# Designing a nanobody against phage PVL protein

The target is phage PVL protein, possibly a single domain of it: MKIVTKKQLNLSQLIEWIWENEIKNISCRRLNRRVFEYVWVNENSDIEFNEDMVFRKDDMFEFEVEEEITENTRFKELVCLDVDDDYCSYKNVSISDFLGDRVRAVYISNDDFTMTLIWHDGKLVG

The starting nanobody, numbered sequentially rather than by an antibody scheme, is: QVQLVESGGGLVQAGGSLRLSCAASGSISSFLLVGWYRQAPGKQRELVAAIFGLSMTDYADSVKGRFTLSRDNAKNTVYLQMNSLKPEDTAVYYCNVRYGGEYWGQGTQVTVSS

Predicted starting complex, target first:
Amino acid sequence: MKIVTKKQLNLSQLIEWIWENEIKNISCRRLNRRVFEYVWVNENSDIEFNEDMVFRKDDMFEFEVEEEITENTRFKELVCLDVDDDYCSYKNVSISDFLGDRVRAVYISNDDFTMTLIWHDGKLVG
Amino acid sequence: QVQLVESGGGLVQAGGSLRLSCAASGSISSFLLVGWYRQAPGKQRELVAAIFGLSMTDYADSVKGRFTLSRDNAKNTVYLQMNSLKPEDTAVYYCNVRYGGEYWGQGTQVTVSS
């Protein structure tokens, strides 16, 4: 199953991640600014930005990644619906940590305060 | 090289709607950013709306809730639906693309009369 997640990194972490992993063809939005400012990563993993952009030490950048997930993929947080219709949040877990009949559905918690269903009735929903 | 052709501009009464189109010569799914800028007489060009990444969008505060950016990958066309138009929306609207560089359309005039 493929999911889209949002990540945030400061400039030094972002550059390191791009070049170490040969990341290509993504757009990164600078957060907490009144105007829209971007850093772009082209097909050669080169980093492009407008010539008048000034980078600050505490700038954070938001971007999307597409990730392949399995039942063994570990997440920072999962929300589970159990057989008693209770929702519980768990940190640093995988779906496989809930093997058995006690869990009916598993969700990831999104940064926008929504939840995305990823597992239902014994299988990934993708 | 990317060629962009805008259409759909014109004269409309305040409160009315227009839909702008930007037809691209390349696959729009491969563009790093696709968006619309506008420039009114005597003003700087400003971002109106952009689509980038897999699902990320930006809208200028002045157009949020009124304008909607969408794309049709099969037609390589990006649309800007402009509802509840105001005289302040009067400008030349430019399609803009980031793809190994920056590309602009020729512009299409939108005039909103009171």
């Amino acid at each position: 199953m493929k999911i889209v997640t949002k990540k945030q990194l400061n400039l030094s972490q972002l550059i390191e991640w791009i070049w170490e992993n040969e990341i290509k063809n993504i757009s990164c939005r600078r957060l907490n600014r009144r105007v829209f400012e971007y850093v772009w990563v082209n097909e050669n993993s080169d980093i492009e930005f407008n010539e008048d952009m000034v980078f600050r030490k505490d700038d954070m950048f938001e971007f999307e990644v597409e990730e392949e997930i399995t039942e063994n993929t570990r997440f920072k947080e999962l929300v589970c619906l159990d057989v008693d219709d209770d929702y519980c949040s768990y940190k640093n877990v995988s779906i496989s940590d809930f093997l058995g009949d006690r869990v009916r559905a598993v969700y990831i918690s999104n940064d926008d305060f929504t939840m995305t269903l990823i597992w239902h009735d014994g299988k990934l929903v993708g | 090289q990317v060629q962009l052709v805008e259409s759909g501009g014109g004269l409309v009464q305040a409160g009315g709607s227009l839909r702008l189109s930007c037809a691209a010569s390349g696959s729009i799914s491969s563009f790093l950013l696709v968006g619309w800028y506008r420039q009114a007489p005597g003003k700087q060009r400003e971002l109106v709306a952009a689509i980038f990444g897999l699902s990320m969008t930006d809208y200028a505060d002045s157009v949020k809730g009124r304008f909607t950016l969408s794309r049709d990958n099969a037609k390589n066309t990006v649309y800007l639906q402009m509802n509840s138009l105001k005289p302040e929306d009067t400008a030349v609207y430019y399609c803009n693309v980031r793809y190994g560089g920056e590309y602009w359309g020729q512009g299409t005039q939108v005039t909103v009369s009171s």

Every structure and every change in binding described here comes from a computer prediction, not from a measurement.

## CDR3 and the target's aromatic residues

Step 1 makes the mutation R98F in the binder's CDR3 loop, and predicted affinity rises. The arginine lies against target W40 and forms a salt bridge with target E48. Phenylalanine gives up that charge pair but touches both Y38 and W40. Meanwhile, in CDR1, binder S29 gains a hydrogen bond to the backbone of target N25, binder F31 meets target V4 and I26, and binder L32 loses its contacts with target S27 and W40. The gain may come from aromatic packing, from this rearrangement, or from both. R98F enters the working design, the best version so far, on which each new step builds.

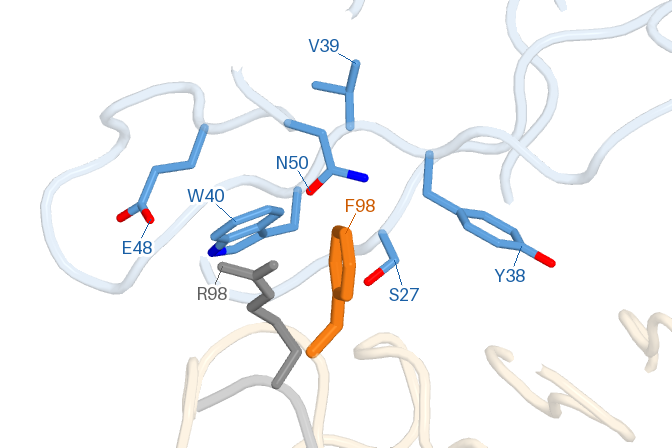
R98F near target Y38, W40 and E48, with the old side chain in gray, the new one in orange and target residues in blue. These views use one predicted model apiece and draw its polar contacts as dashes; the description keeps to bonds found in a majority of the models.

## CDR1 and CDR2 along the target's strands

Step 2 tries F52V in CDR2, and the variant ranks worse. The phenylalanine spans target S27, R29 and Y38, whereas the shorter valine no longer reaches R29. The CDR1 contact changes of step 1 also reverse. Lost packing is a plausible cost in this setting, and F52 stays.

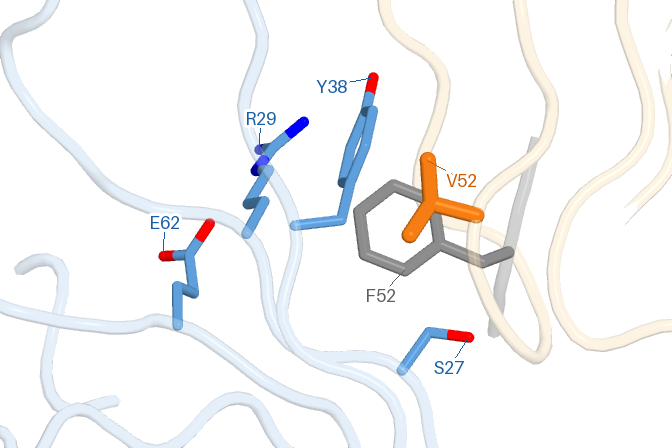
F52V beside target S27, R29, Y38 and E62.

With S29N in CDR1, step 3 leaves computed binding about level. Serine hydrogen bonds to the backbone of target N25, while asparagine simply rests against that residue. One modest contact seems to substitute for another, and the mutation is not adopted.

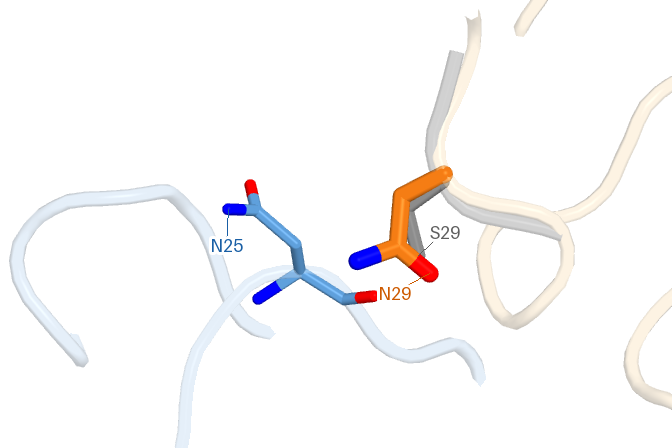
S29N next to target N25.

In step 4, S55P in CDR2 makes predicted affinity fall sharply. Serine hydrogen bonds to target E64 through both its backbone and its side chain. Proline has neither an amide hydrogen nor a hydroxyl, and it restricts the shape of the loop. That probably explains why the variant cannot be placed reliably on the target. The working design keeps S55.

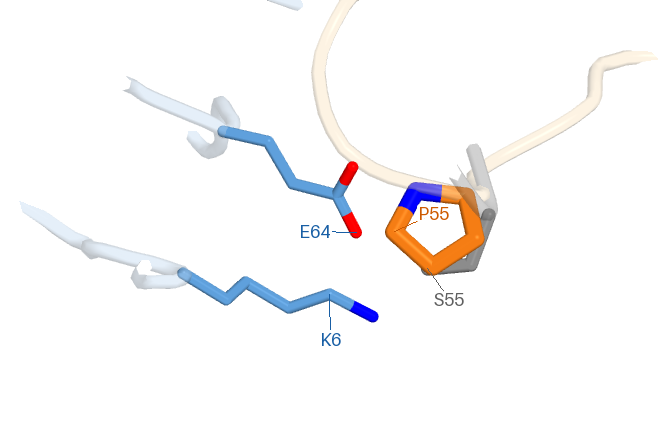
S55P laid onto the earlier design's pose, near target K6 and E64.

Step 5 combines L32K in CDR1 with G53I and Y59F in CDR2, and comes out far behind in the prediction. Beforehand, binder L32 sits against target N25 and I26, while binder G53 and Y59 only graze target E64 and F36, respectively. Afterward there is no trustworthy binding geometry. A branched side chain in place of glycine could crowd the loop, but the three effects cannot be separated, and all three mutations are dropped.

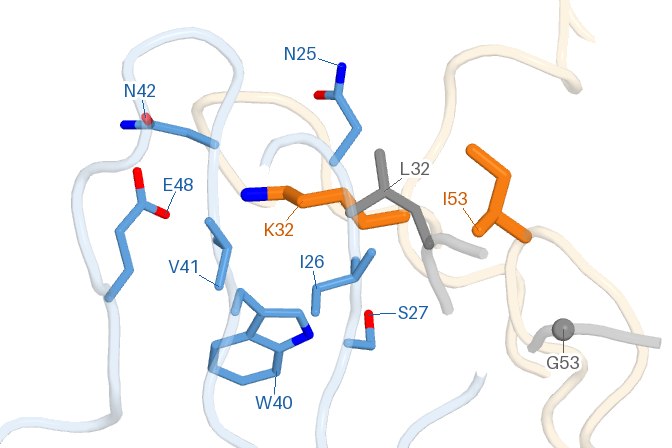
L32K and G53I, with target residues including N25, I26, S27 and W40.

## The patch around target R29 and Y38

Step 6 introduces D58G in CDR2, and computed binding goes down steeply. The aspartate forms a salt bridge with target R29, hydrogen bonds to target Y38, and lies against R29 and F36. Glycine has no side chain to do any of this, and the prediction finds no convincing complex. Since this is a lone mutation, it points to D58 as an anchor, and the aspartate is retained.

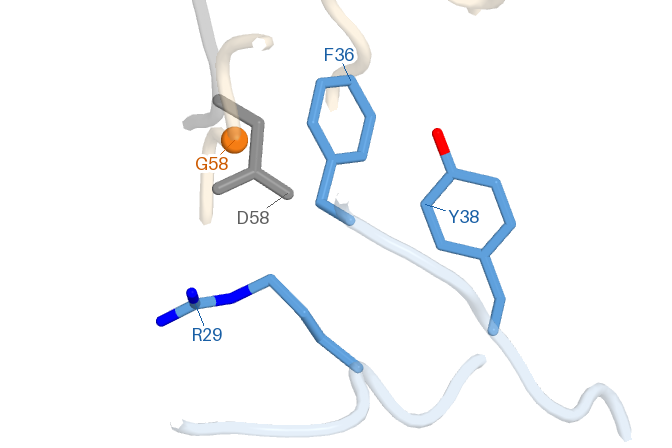
D58G among target R29, F36 and Y38.

The CDR1 pair L33I and V34I, tried in step 7, ranks worse. Binder L33 touches target Y38 and makes a backbone hydrogen bond to target S27. Isoleucine contacts S27, Y38 and W40 but lacks that bond, and binder L32 and G53 bond to S27 instead. Binder position 34 has no lasting contact in either form. The contacts that binder S29 and F31 gained in step 1 disappear, which may outweigh the new packing. The pair is set aside.

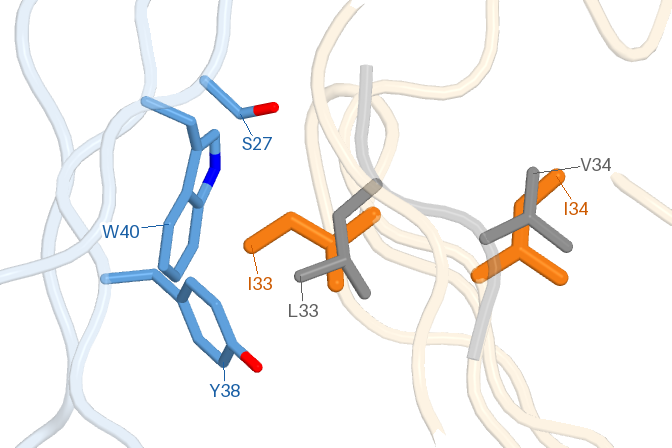
L33I and V34I with target S27, Y38 and W40.

Step 8 joins L33I to the CDR2 mutations G53N and D58Y, and predicted affinity falls. The binder shifts on the target, with I33 against target S27, F36 and Y38, and N53 hydrogen bonding to S27. Binder Y58 still touches target R29 and F36 and bonds to the backbone of target R34, but the salt bridge and the bond to Y38 are gone. Binder S29 and F31 again lose contacts. The new interactions apparently fail to repay these losses, so the working design stands.

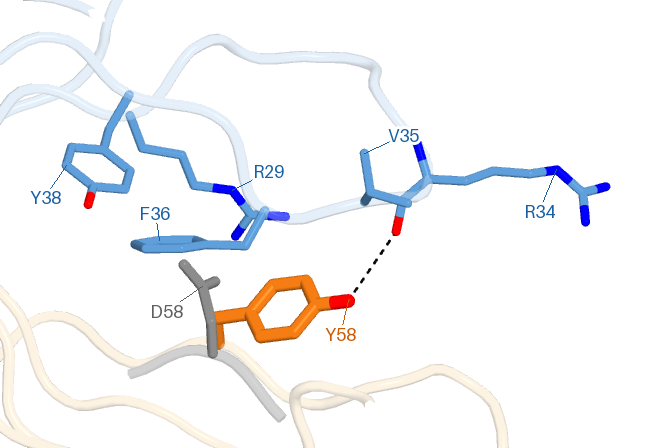
D58Y with target R29, R34, V35, F36 and Y38.

Step 9 tests D58I alone, which ranks far worse and is discarded. No dependable pose emerges. Isoleucine offers bulk for packing but cannot pair with target R29 or hydrogen bond to target Y38. Together with the glycine result, this suggests that the site needs the aspartate's polar chemistry, and that filling the space is not enough.

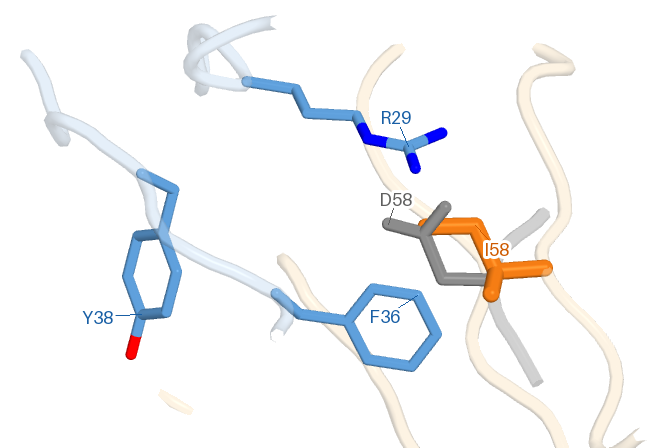
D58I beside target R29, F36 and Y38.

## The loops facing target N25, S27 and E64

In step 10, F31R and L33Y in CDR1 accompany S55H in CDR2, and computed binding goes down. Binder F31 lies across target V4, I26 and E64 to E66, and pairs backbone to backbone with target S27. Arginine trades all this for a salt bridge to E66. Binder Y33 contacts target S27, Y38 and W40 without the leucine's backbone bond, and binder H55 keeps only the backbone bond to E64. An exposed charge pair is often a poor exchange for buried surface, though any of the mutations could contribute. None is kept.

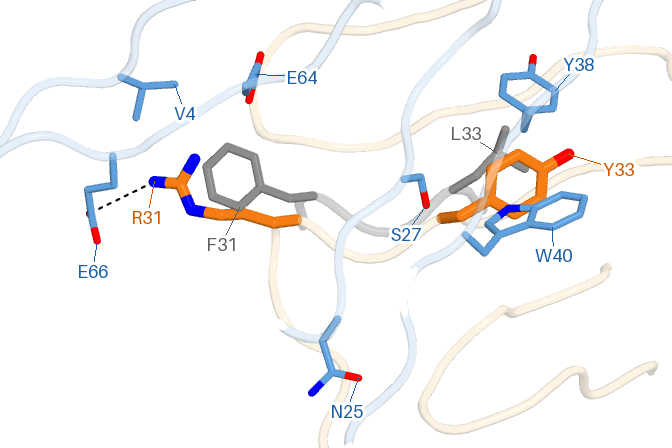
F31R and L33Y, with target residues including V4, S27, Y38, W40 and E66.

Step 11 pairs L32H in CDR1 with M56W in CDR2, and predicted affinity drops a long way. The leucine contacts target N25 and I26, and the flexible methionine fits among target K6, E62 and E64. The variant has no well-defined position on the target and is rejected. A rigid indole may be too large for the methionine's place, but this step does not isolate it.

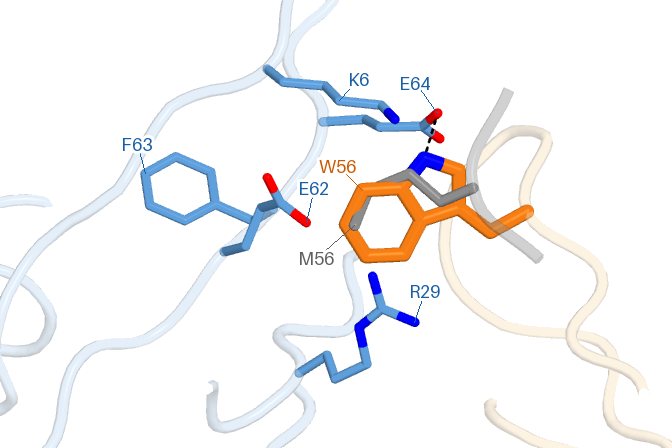
M56W among target K6, R29, E62, F63 and E64.

L33M in CDR1 and L54D in CDR2 make up step 12, which lands far behind in the prediction. In the working design, binder L33 touches target Y38 and binder L54 touches target V4, while their backbones bond to target S27 and E64, respectively. The variant yields no reliable structure to compare. Aspartate would put a negative charge near nonpolar V4 and acidic E64, a likely penalty, although the methionine may also matter. Both leucines remain.

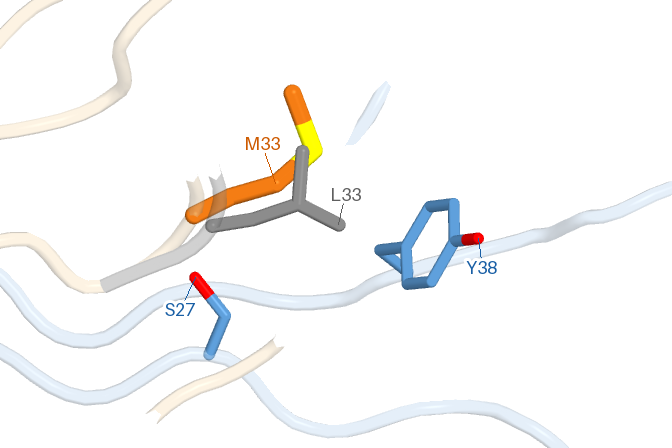
L33M laid onto the earlier design's pose, with target S27 and Y38.

## The surroundings of target W40

Step 13 makes S29V and L32K in CDR1 and F98N in CDR3, and the result ranks worse. Valine loses the serine's hydrogen bond to target N25. Lysine bonds to N25 but gives up target I26, and asparagine keeps target W40 but loses Y38. Binder framework residue L47 also parts from Y38. Reduced nonpolar packing is a reasonable explanation, and the set is not carried forward. Because a defined pose survives here, L32K alone seems unlikely to explain step 5.

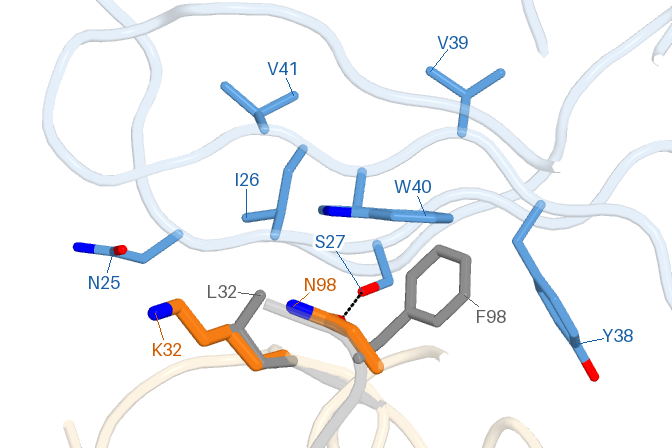
L32K and F98N, with target residues including N25, I26, Y38 and W40.

Step 14 brings together V34I in CDR1 and F98R and G100N in CDR3, and computed binding goes up. The restored arginine keeps target W40 and regains the salt bridge to target E48, although both it and binder L47 lose touch with target Y38. Binder N100 hydrogen bonds to target E43, where glycine made no consistent contact, and I34 still makes none. These polar CDR3 side chains may suit the acidic residues nearby. All three mutations enter the working design. It now differs from the start only by V34I and G100N, so its advantage over the start lies with one or both.

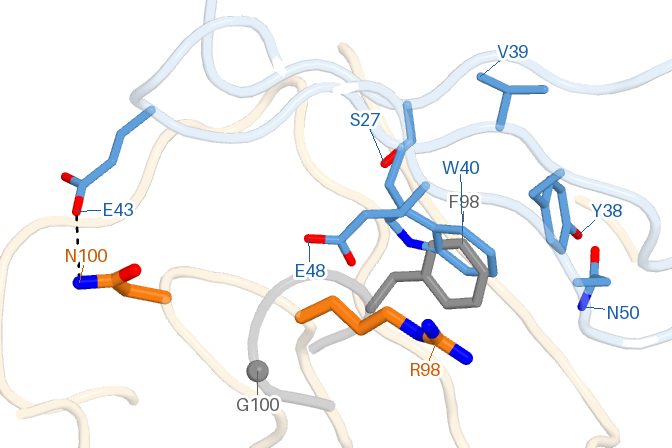
F98R and G100N, with target residues including Y38, W40, E43 and E48.

## CDR2 at the target's V35 and F36 loop

In step 15, the neighboring CDR2 mutations T57Y and D58G send predicted affinity far below that of the new working design. Binder T57 makes a backbone hydrogen bond to target R29. Binder D58 pairs with R29, bonds to target Y38, and nestles against target V35, F36 and Y38. The variant cannot be positioned with any certainty and is abandoned. Given step 6, losing the aspartate could be enough, so little is learned about T57Y.

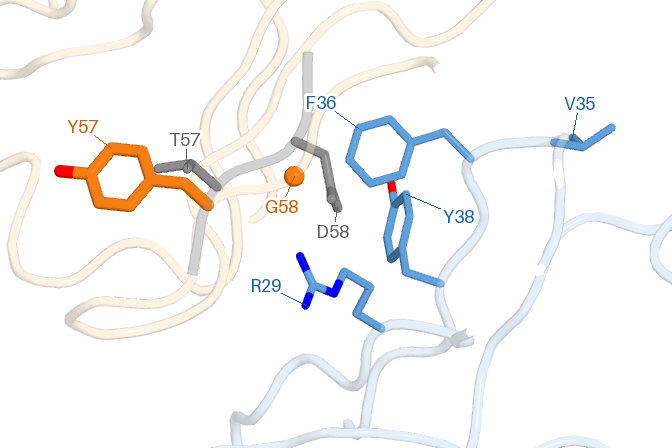
T57Y and D58G near target R29, V35, F36 and Y38.

Step 16 tries D58F by itself, and it ranks far worse. An aromatic ring might seem a natural partner for target F36 and Y38, yet no credible complex forms in the prediction. As with isoleucine, nonpolar bulk appears unable to replace the salt bridge and hydrogen bond. D58 stays.

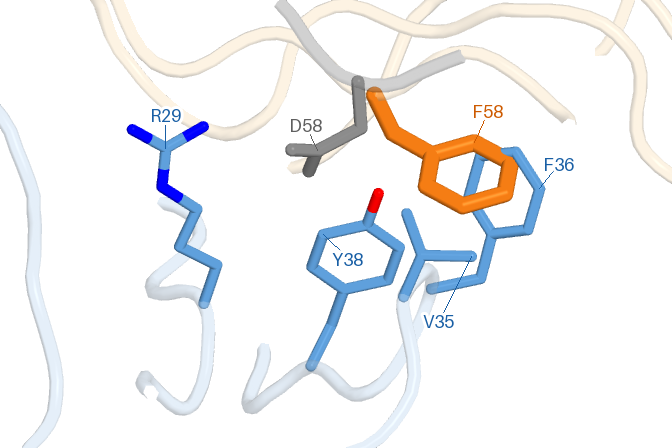
D58F laid onto the earlier design's pose, with target R29, V35, F36 and Y38.

## Packing over target S27, Y38 and W40

Step 17 places L32H and L33W in CDR1, and computed binding is essentially unchanged. Histidine keeps target N25 and I26, adds W40 and hydrogen bonds to S27. Tryptophan covers target Y38 and W40 but loses the leucine's backbone bond to S27. The contacts look richer and do not explain the tie. Neither mutation is adopted, but the tolerance of H32 here casts more suspicion on M56W in step 11.

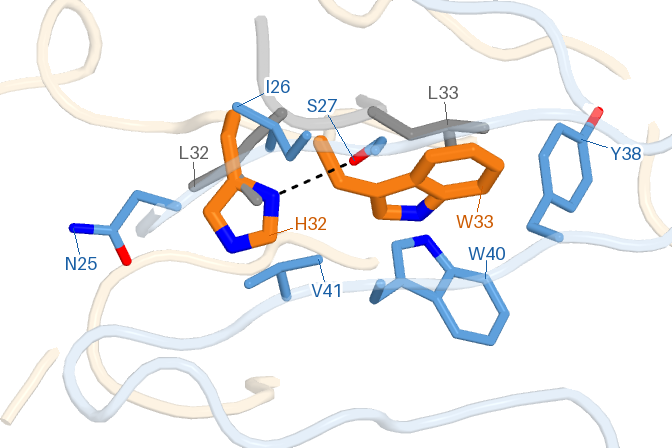
L32H and L33W, with target residues including N25, I26, S27, Y38 and W40.

Step 18 combines L33I in CDR1 with F52V in CDR2, and comes out ahead in the prediction. Isoleucine loses the backbone bond to target S27 but reaches W40 as well as Y38. Valine keeps target S27 and Y38 while releasing R29. Binder A50 now meets Y38, and binder L54 settles against target E64. Both mutations are kept, even though each appeared earlier in a losing variant. The smaller valine may let the isoleucine and its neighbors sit closer, or the changes of step 14 may provide a more favorable setting. A mutation's value can depend on what accompanies it.

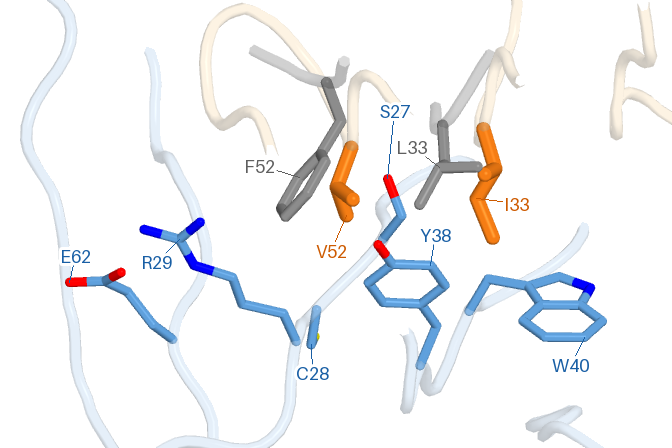
L33I and F52V, with target residues including S27, R29, Y38 and W40.

## The whole interface

The best design overall carries L33I, V34I, F52V and G100N. It ranks far better than the start, and its interface is predicted with moderate confidence.

Its sequence is: QVQLVESGGGLVQAGGSLRLSCAASGSISSFLIIGWYRQAPGKQRELVAAIVGLSMTDYADSVKGRFTLSRDNAKNTVYLQMNSLKPEDTAVYYCNVRYNGEYWGQGTQVTVSS

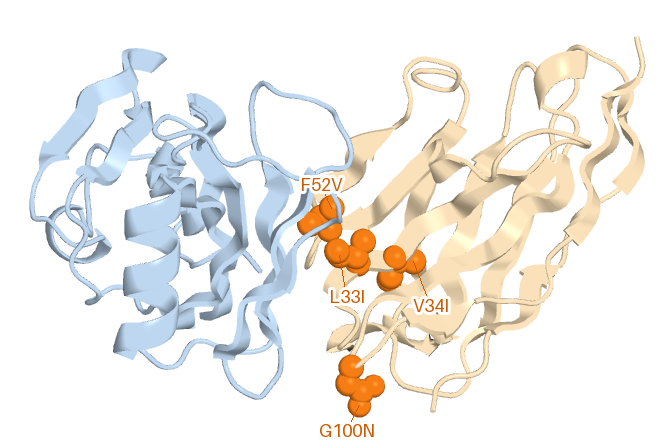
The final complex, with the target in pale blue, the binder in pale orange and side chains that differ from the start as orange spheres.

The predictions favor a binder anchored by CDR2. The clearest preference is for aspartate at binder position 58, paired with target R29 and hydrogen bonded to target Y38. Binder L54 and S55 bond to target E64, T57 bonds through its backbone to target R29, and M56 lies along target E62 to E64. This stretch appears to want a nonpolar residue at 54, a small hydrogen bond donor at 55 and a flexible side chain at 56.

Around that anchor, the predictions favor nonpolar cover for target F36, Y38 and W40, supplied by binder L32, I33, L47, A50, V52 and A60, with R98 also resting on W40. I33 and V52 are supported only as a pair. Polar residues at binder positions 98 and 100 can reach target E48 and E43, but those bonds are not among the final design's main contacts, so their value is less certain.

The predictions argue against glycine or a hydrophobic residue at binder position 58, and against proline at 55. More tentatively, because these changes were tried only in combination, they discourage a charge at 31, 32 or 54, isoleucine at 53 and tryptophan at 56.